# Edits to a minibinder against a *Ferriphaselus amnicola* 3'-5' exoribonuclease

Target, 3'-5' exoribonuclease: MTVQRIYFDTEFTQFESPRLISIALVAEGSDREFYAEPNDTYQPSDCSDFVLDVVLPRLTRLPEHTMSEAHLSFRLAEWIEGFSGQVELISDAPAWDWPFIAQLFQENGYGWPRNLIRQCGKPRETHGKYGRRMAEYWVTHYAMMHNALTDARSLKYAEQKANRP

Starting minibinder: YEKEVKLLIKYATNFIKKWAISEYIEMKEGGSNDLKKYFRDVLEMAKDIFEVILEFAEKKEKEEKQ

Modelled complex:
């Protein structure tokens, strides 16, 4: 039985005291994606200049993406449990992204999804062409870039290119 | 094309900072103190990313001169 790998990324307000702005998850091996912009996790005054100038203008602000953090916890847990096997979340920067997962499931009362591995995984390959592959994705998608979703998709893209024979 | 390149630089700089700090934390939590490898990895990541942005900028410059 193989583990379902799912790439994820978060956008947050600042490095010093980060608060969640958005989260995206992109499944390896399928078109299944999750994206949300919680509306009760931060204030504009929490945000760095980069976040104000780049991240916030690129939020979709669509009703289907906007929800409370508590509702996000429930919807994400349901989405993860919709996979038939064990799920491993993959981040290229776990020190920033993984604590938000713990916050969503342990601190908001919905509990840990039954099939979610309690350890954040890393991309399989990080040798010198990984950064190049991500940047190749960015230069072809920058006009449509949003925060977390584009970054999660770029991570999947970089892994797919690394695994080709 | 100047506006697009400035945006890409902002993305790259933010990514490199986020990634590099995460890698440093994991190195220390893993009990490693191999700073030479760490800095080499950071330099290589940055080099690879900015080479792509440079290639993009050079391509756009040539397109405008033709």

All structures and effects on binding described here were computed rather than measured, and are at best informed estimates.

## Ala12 to Val

Binder Ala12, in the first helix, only grazed target Trp138. The Val variant was predicted to perform worse than the baseline, the best design so far, and was dropped. Valine made fuller contact with Trp138, so contact alone did not explain the loss. Its branched side chain may have suited the helix less well.

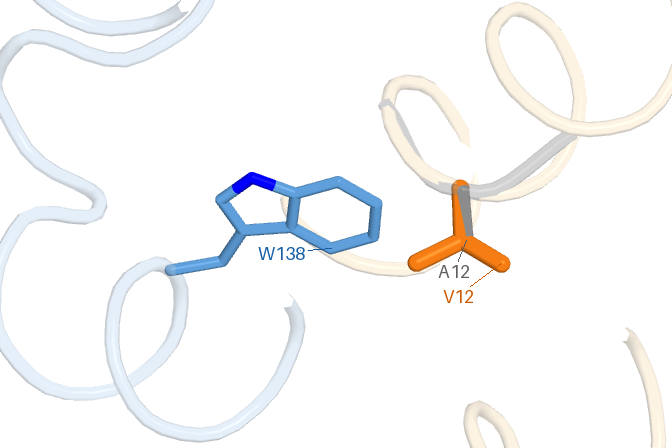
Ala12 to Val beside target Trp138, with the old side chain gray, the new one orange and target residues blue. These views use one predicted model apiece and draw its polar contacts as dashes; a bond that most other predictions lack is treated as absent in the text.

## Leu7 to His

Binder Leu7 rested against target Val54 and Arg58. After the edit to His, predicted affinity was about the same, and the baseline stood. Histidine left Val54 but formed a hydrogen bond with Arg58, perhaps an even trade of nonpolar for polar contact.

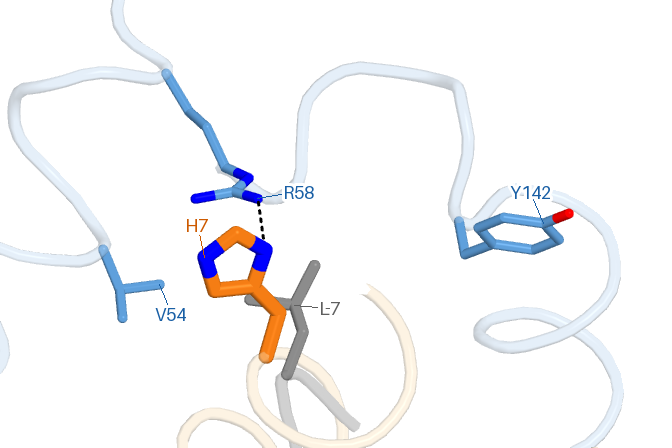
Leu7 to His with target Val54, Arg58 and Tyr142.

## Asn14 to Leu

Binder Asn14 lay against target Phe50. The computed outcome of placing Leu there was no real change in binding, and the edit was not kept. Leucine also reached target Phe15 and His146, but this wider contact apparently offered little.

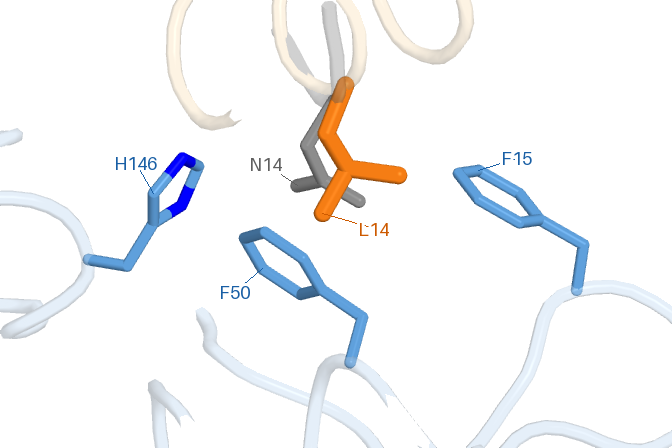
Asn14 to Leu with target Phe15, Phe50 and His146.

## Glu4 to Met, Lys18 to Tyr and Ile49 to Tyr

Binder Glu4 touched target Tyr142, and Ile49, in the second helix, met Gly131, Ala135 and Trp138. Binder Lys18 formed salt bridges with target Asp9 and Asp97, hydrogen-bonded to the Thr10 backbone, and lay among Phe12, Phe15, Ala93 and Trp96.

With these edits, the binder appeared in the model to bind far less tightly, and they were discarded. Met4 retained its contact, while Tyr49 lost target Gly131. Tyr18 kept the aromatic neighbours but neither salt bridge, a plausible cause that this combination could not isolate.

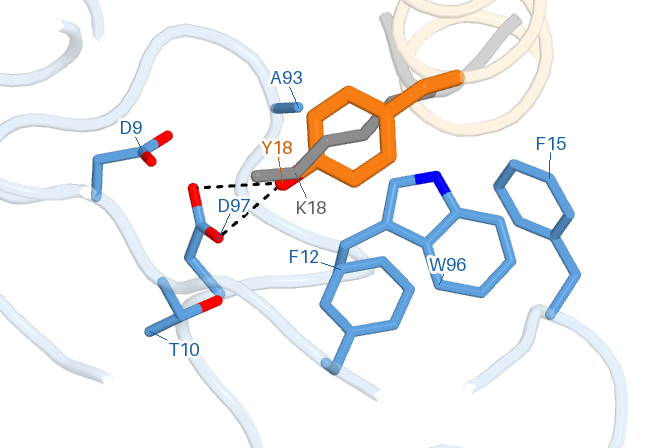
Lys18 to Tyr with target Asp9, Phe12, Phe15, Trp96 and Asp97.

## Tyr11 to Ser, Glu44 to Lys and Asp48 to Phe

Binder Tyr11 contacted target Val54 and Met145, Glu44 brushed Gly128, and Asp48 lay against Arg132. This variant was predicted to perform on par with the baseline and was not adopted. Ser11 lost target Val54 but made a backbone hydrogen bond to His146, Phe48 added Gly128, and Lys44 stayed peripheral. The tyrosine ring seemed dispensable, unless the other edits compensated.

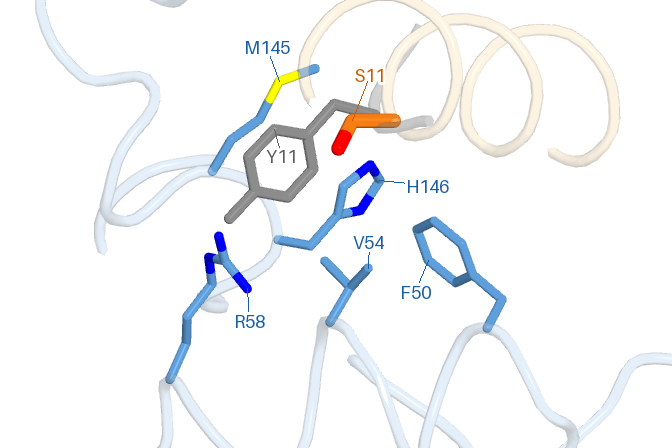
Tyr11 to Ser with target Val54, Met145 and His146.

## Leu8 to Phe, Lys18 to Asn and Ser22 to Val

Binder Leu8 sat against target Trp138 and Val139, and Lys18 paired with Asp9 and Asp97. Binder Ser22 touched target Ala93 and hydrogen-bonded to the Ala95 backbone.

After these edits, predicted affinity was much lower, and the baseline remained. The binder shifted position: Asn18 had no stable partner, Val22 only skimmed target Lys122, and Phe8 exchanged Trp138 for Tyr142. Losing polar anchors on adjacent helical turns probably loosened the fit.

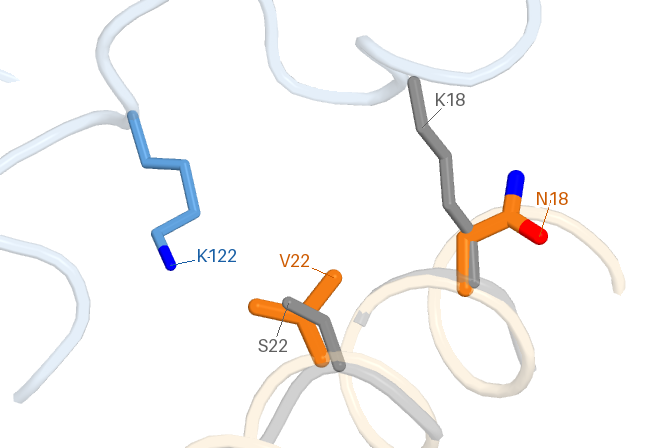
Lys18 to Asn and Ser22 to Val near target Lys122, with the old binder laid onto the new pose.

## Ser22 to Trp, Glu44 to Gln and Ile49 to His

Binder Ser22 nestled against target Ala93 and Ala95, Glu44 was marginal to Gly128, and Ile49 met Gly131, Ala135 and Trp138. The predicted outcome was a large loss of binding, and the variant was discarded. It could not be placed reliably on the target, so no new contacts could be read. Tryptophan may have overfilled the serine's site, or histidine may have suited the isoleucine's nonpolar surroundings poorly.

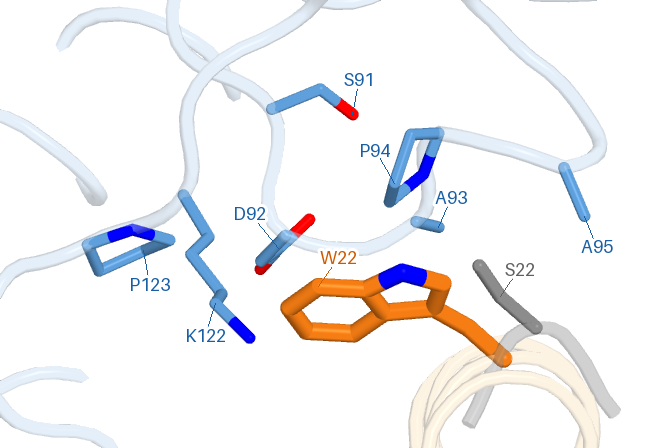
Ser22 to Trp with target Asp92, Ala93, Pro94, Ala95 and Lys122.

## Tyr11 to Pro

Binder Tyr11 lay between target Val54 and Met145. With Pro there, the binder appeared in the model to bind about as tightly, and the baseline was unchanged. Proline met target Met145 and His146, with a backbone hydrogen bond to the latter. That even a residue which often disrupts helices was tolerated suggested the tyrosine contributed little.

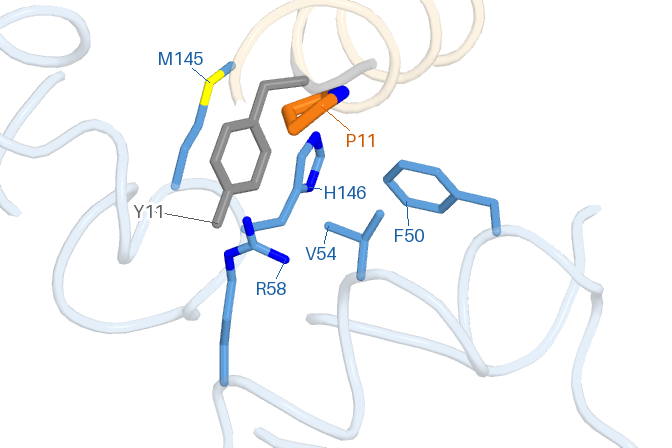
Tyr11 to Pro with target Val54, Met145 and His146.

## Lys18 to Phe

Here binder Lys18, the partner of target Asp9 and Asp97, was edited alone. The Phe variant was predicted to perform worse than the baseline and was dropped. The ring still met target Phe12, Phe15 and Trp96, but the salt bridges and the hydrogen bond to Thr10 disappeared. Aromatic contact apparently could not replace a positive charge beside these carboxylates.

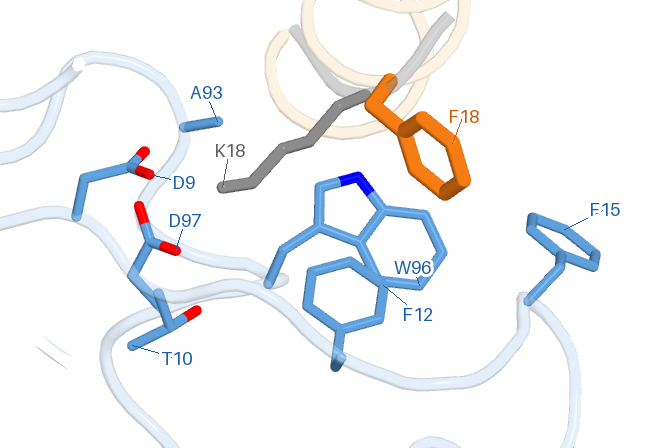
Lys18 to Phe with target Asp9, Thr10, Phe12, Phe15, Trp96 and Asp97.

## Glu4 to Arg

Binder Glu4, near the start of the first helix, leaned on target Tyr142. After the edit to Arg, predicted affinity was lower, and Glu was retained. Arginine touched the same tyrosine, so the contacts gave no explanation. The charge reversal may have mattered, since acidic residues tend to stabilize a helix's amino-terminal end.

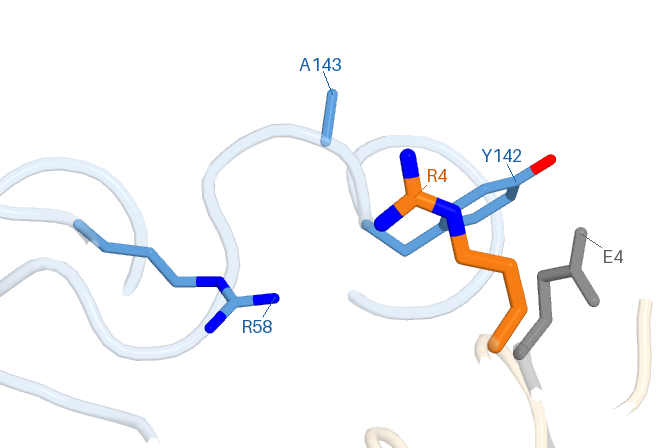
Glu4 to Arg with target Arg58, Tyr142 and Ala143.

## Tyr11 to Trp

Binder Tyr11 reached target Val54 and Met145. The predicted outcome of placing Trp there was a gain in binding, and this variant became the baseline. The indole kept target Val54, extended to Glu11, Phe50, Trp138, His146 and Asn147, and hydrogen-bonded to Asp151. A larger ring with its own hydrogen-bond donor probably exploited a site that Tyr, Ser and Pro had all left underused.

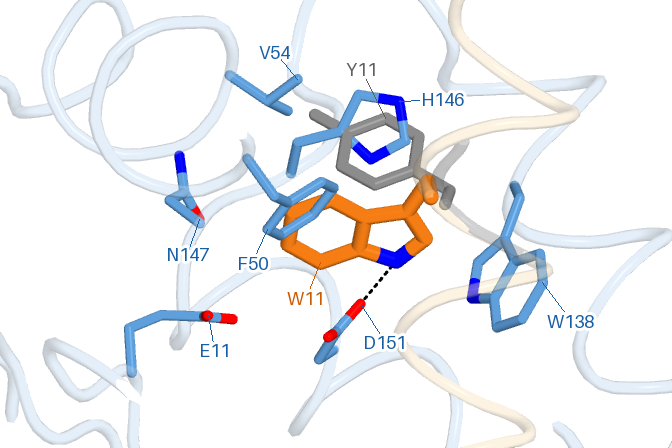
Tyr11 to Trp with target Glu11, Phe50, Val54, Trp138, His146, Asn147 and Asp151.

## Leu7 to Ile, Glu44 to Val and Glu51 to Leu

In the new baseline, binder Leu7 touched target Val54, Arg58, Tyr142 and His146, while Glu44 and Glu51 only grazed Gly128 and Arg132, respectively. With these edits, the binder appeared in the model to bind just as tightly, and none was kept. Ile7 retained only target His146, Val44 stayed marginal, and Leu51 had no lasting contact. These positions seemed to bear little of the load.

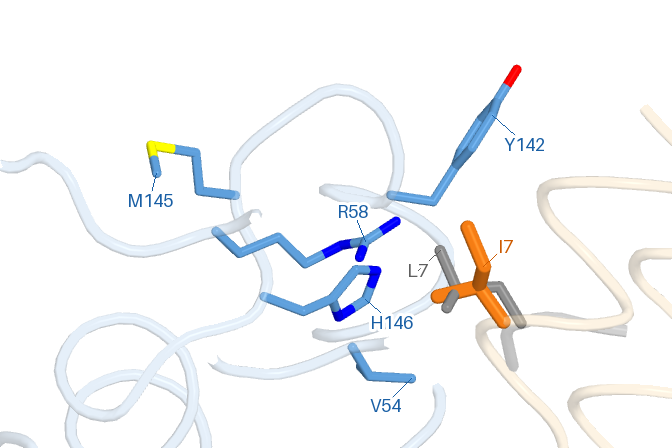
Leu7 to Ile with target Val54, Arg58, Tyr142 and His146.

## Asn14 to His

Binder Asn14 still adjoined target Phe50. The His variant was predicted to perform on par with the baseline and was not adopted. Histidine added target Phe15, while binder Lys10 lost Phe50. As with leucine, reaching further from this position brought no apparent benefit.

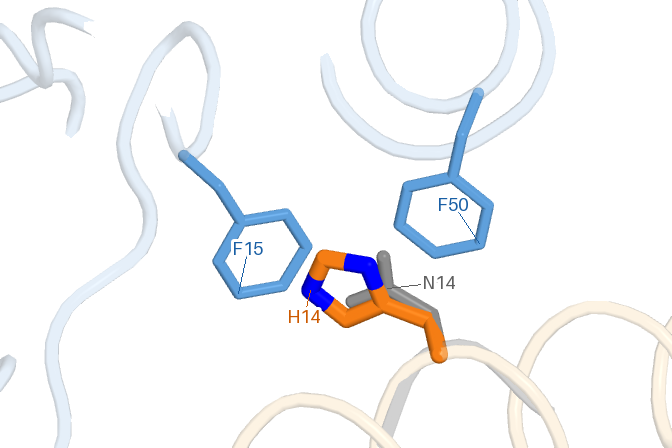
Asn14 to His with target Phe15 and Phe50.

## Glu4 to Leu, Leu8 to Met and Lys17 to Arg

Binder Glu4 touched target Tyr142, Leu8 met Trp138, Val139 and Tyr142, and Lys17 lay against Phe15. After these edits, predicted affinity was much lower, and the baseline stood. Leu4 and Arg17 kept their partners, but Met8 lost target Trp138, and binder Trp11 lost Phe50 and Val54. Poorer nonpolar packing may have contributed, as may removal of the acidic residue at position 4.

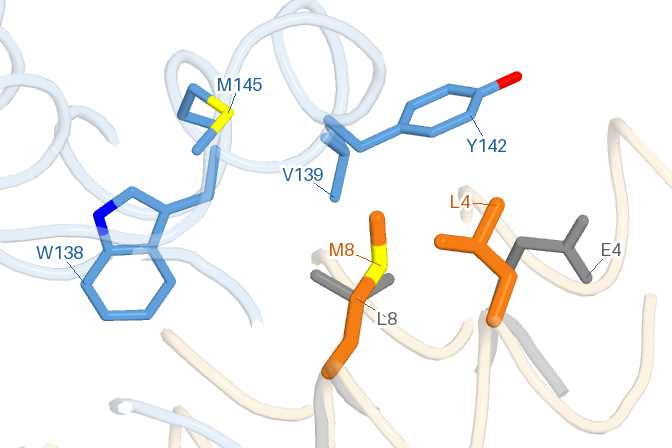
Leu8 to Met and Glu4 to Leu with target Trp138, Val139 and Tyr142.

## Phe15 to Met, Lys18 to Ser and Glu55 to Lys

Binder Phe15 sat against target Asp92, Met134 and Trp138. Binder Lys18 formed salt bridges with target Asp9 and Asp97, and Glu55 formed one with Arg132.

The predicted outcome was a large loss of binding, and the edits were discarded. Met15 kept only target Met134, Ser18 hydrogen-bonded to Trp96 but lost the aspartates, and Lys55 brought a like charge close to Arg132. Binder Trp11 also lost target Asp151. Any of these changes could have contributed.

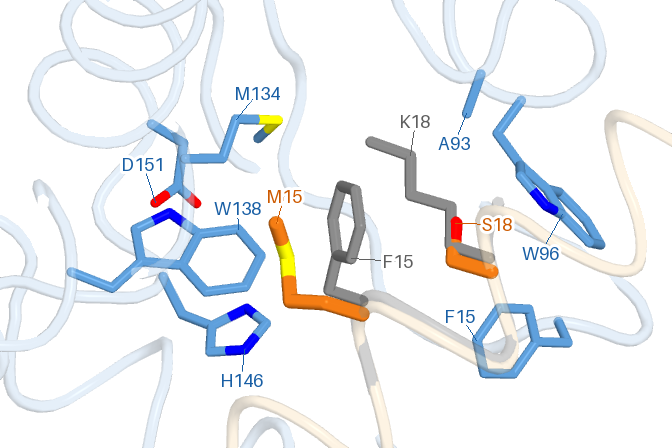
Lys18 to Ser and Phe15 to Met with target Phe15, Trp96, Met134, Trp138 and Asp151.

## Ile21 to Thr, Glu23 to Arg and Asp48 to Gln

Binder Ile21 rested on target Trp96, Glu23 formed a salt bridge with Lys122, and Asp48 touched Arg132. With these edits, the binder appeared in the model to bind more tightly, and all three entered the baseline.

Thr21 added a hydrogen bond to target Trp96. Arg23 paired with target Glu125, though it lay near the like charge of Lys122. Gln48 hydrogen-bonded to the backbone of target Gly128, Gly131 and Arg132, a role suited to an amide that can both donate and accept. The added polar contacts probably helped, but no single edit could be credited.

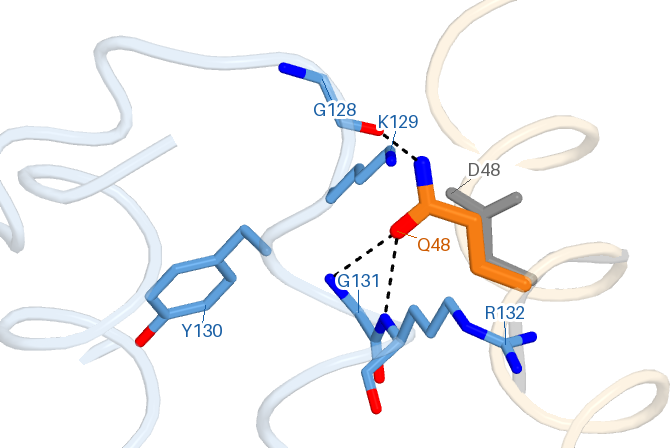
Asp48 to Gln with target Gly128, Lys129, Gly131 and Arg132.

## Phe15 to Leu, Val52 to Leu and Phe56 to Met

Binder Phe15 met target Asp92, Met134 and Trp138. In the second helix, binder Val52 lay against target Arg132, Ala135, Glu136 and Val139, and Phe56 against Val139 and Tyr142.

This variant was predicted to perform far worse than the baseline and was dropped. Leu15 only skimmed target His146, Leu52 exchanged Arg132 and Glu136 for Trp138, and Met56 lost Val139. Binder Trp11 again lost target Asp151, as in the Met15 variant, hinting that the Phe15 ring helped to position it.

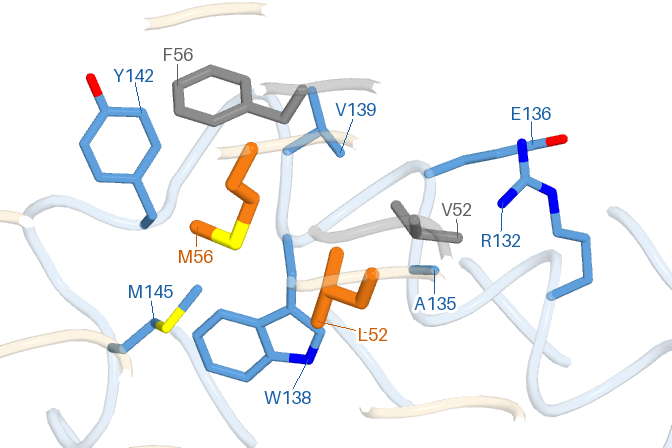
Val52 to Leu and Phe56 to Met with target Arg132, Ala135, Glu136, Trp138, Val139 and Tyr142.

## Glu2 to Lys, Glu4 to Asp and Trp19 to Phe

Binder Glu2 had no regular partner, Glu4 touched target Tyr142, and Trp19 lay against Asp92. After these edits, predicted affinity was about the same, and the baseline was retained. Lys2 stayed free, Asp4 preserved both charge and contact, and Phe19 only brushed target Asp92 and Ala93. The full bulk of Trp19 seemed unnecessary.

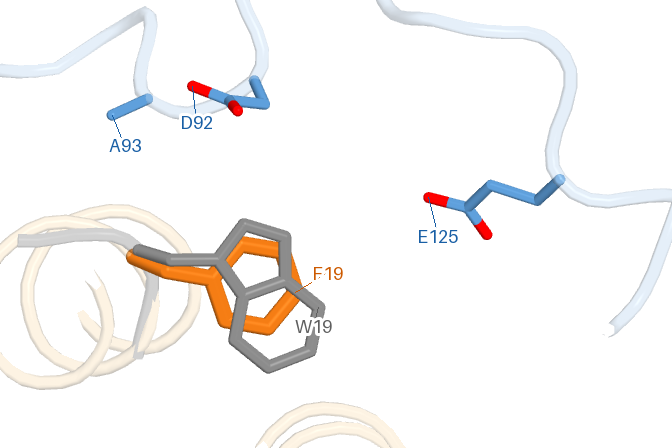
Trp19 to Phe with target Asp92, Ala93 and Glu125.

## The best design and what the predictions favored

The best design carried Tyr11 to Trp, Ile21 to Thr, Glu23 to Arg and Asp48 to Gln. It was predicted to bind better than the starting design, with a confidently modelled interface.

Its sequence: YEKEVKLLIKWATNFIKKWATSRYIEMKEGGSNDLKKYFRDVLEMAKQIFEVILEFAEKKEKEEKQ

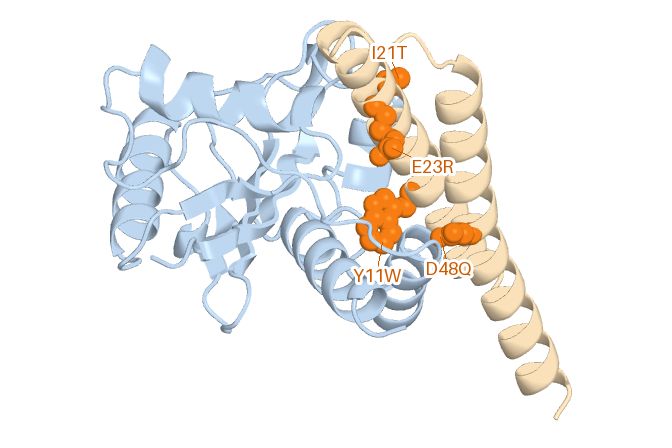
The final complex, with the target pale blue, the binder pale orange and the side chains that differ from the start as orange spheres.

The predictions most clearly favored two residues in the binder's first helix: Lys18, whose charge met target Asp9 and Asp97, and Trp11, which lay against target Trp138 and His146 and hydrogen-bonded to Asp151. As a group, they also favored binder Thr21, Arg23 and Gln48, which made polar contacts with target Trp96, Glu125 and the backbone around Gly131.

On evidence from combined edits only, they favored keeping a small, polar Ser22 beside target Ala95, and Glu55 opposite target Arg132. The same held for the nonpolar binder residues Leu8, Phe15, Ile49, Val52 and Phe56 along the target helix bearing Trp138. Binder positions 7 and 14 tolerated both polar and nonpolar side chains.

The predictions disfavored uncharged residues at binder position 18, Val in place of Ala12 and Arg at position 4, where only acidic residues appeared without a loss. Added contact alone was a poor guide, and the predicted gains came where new side chains also found specific polar partners on the target.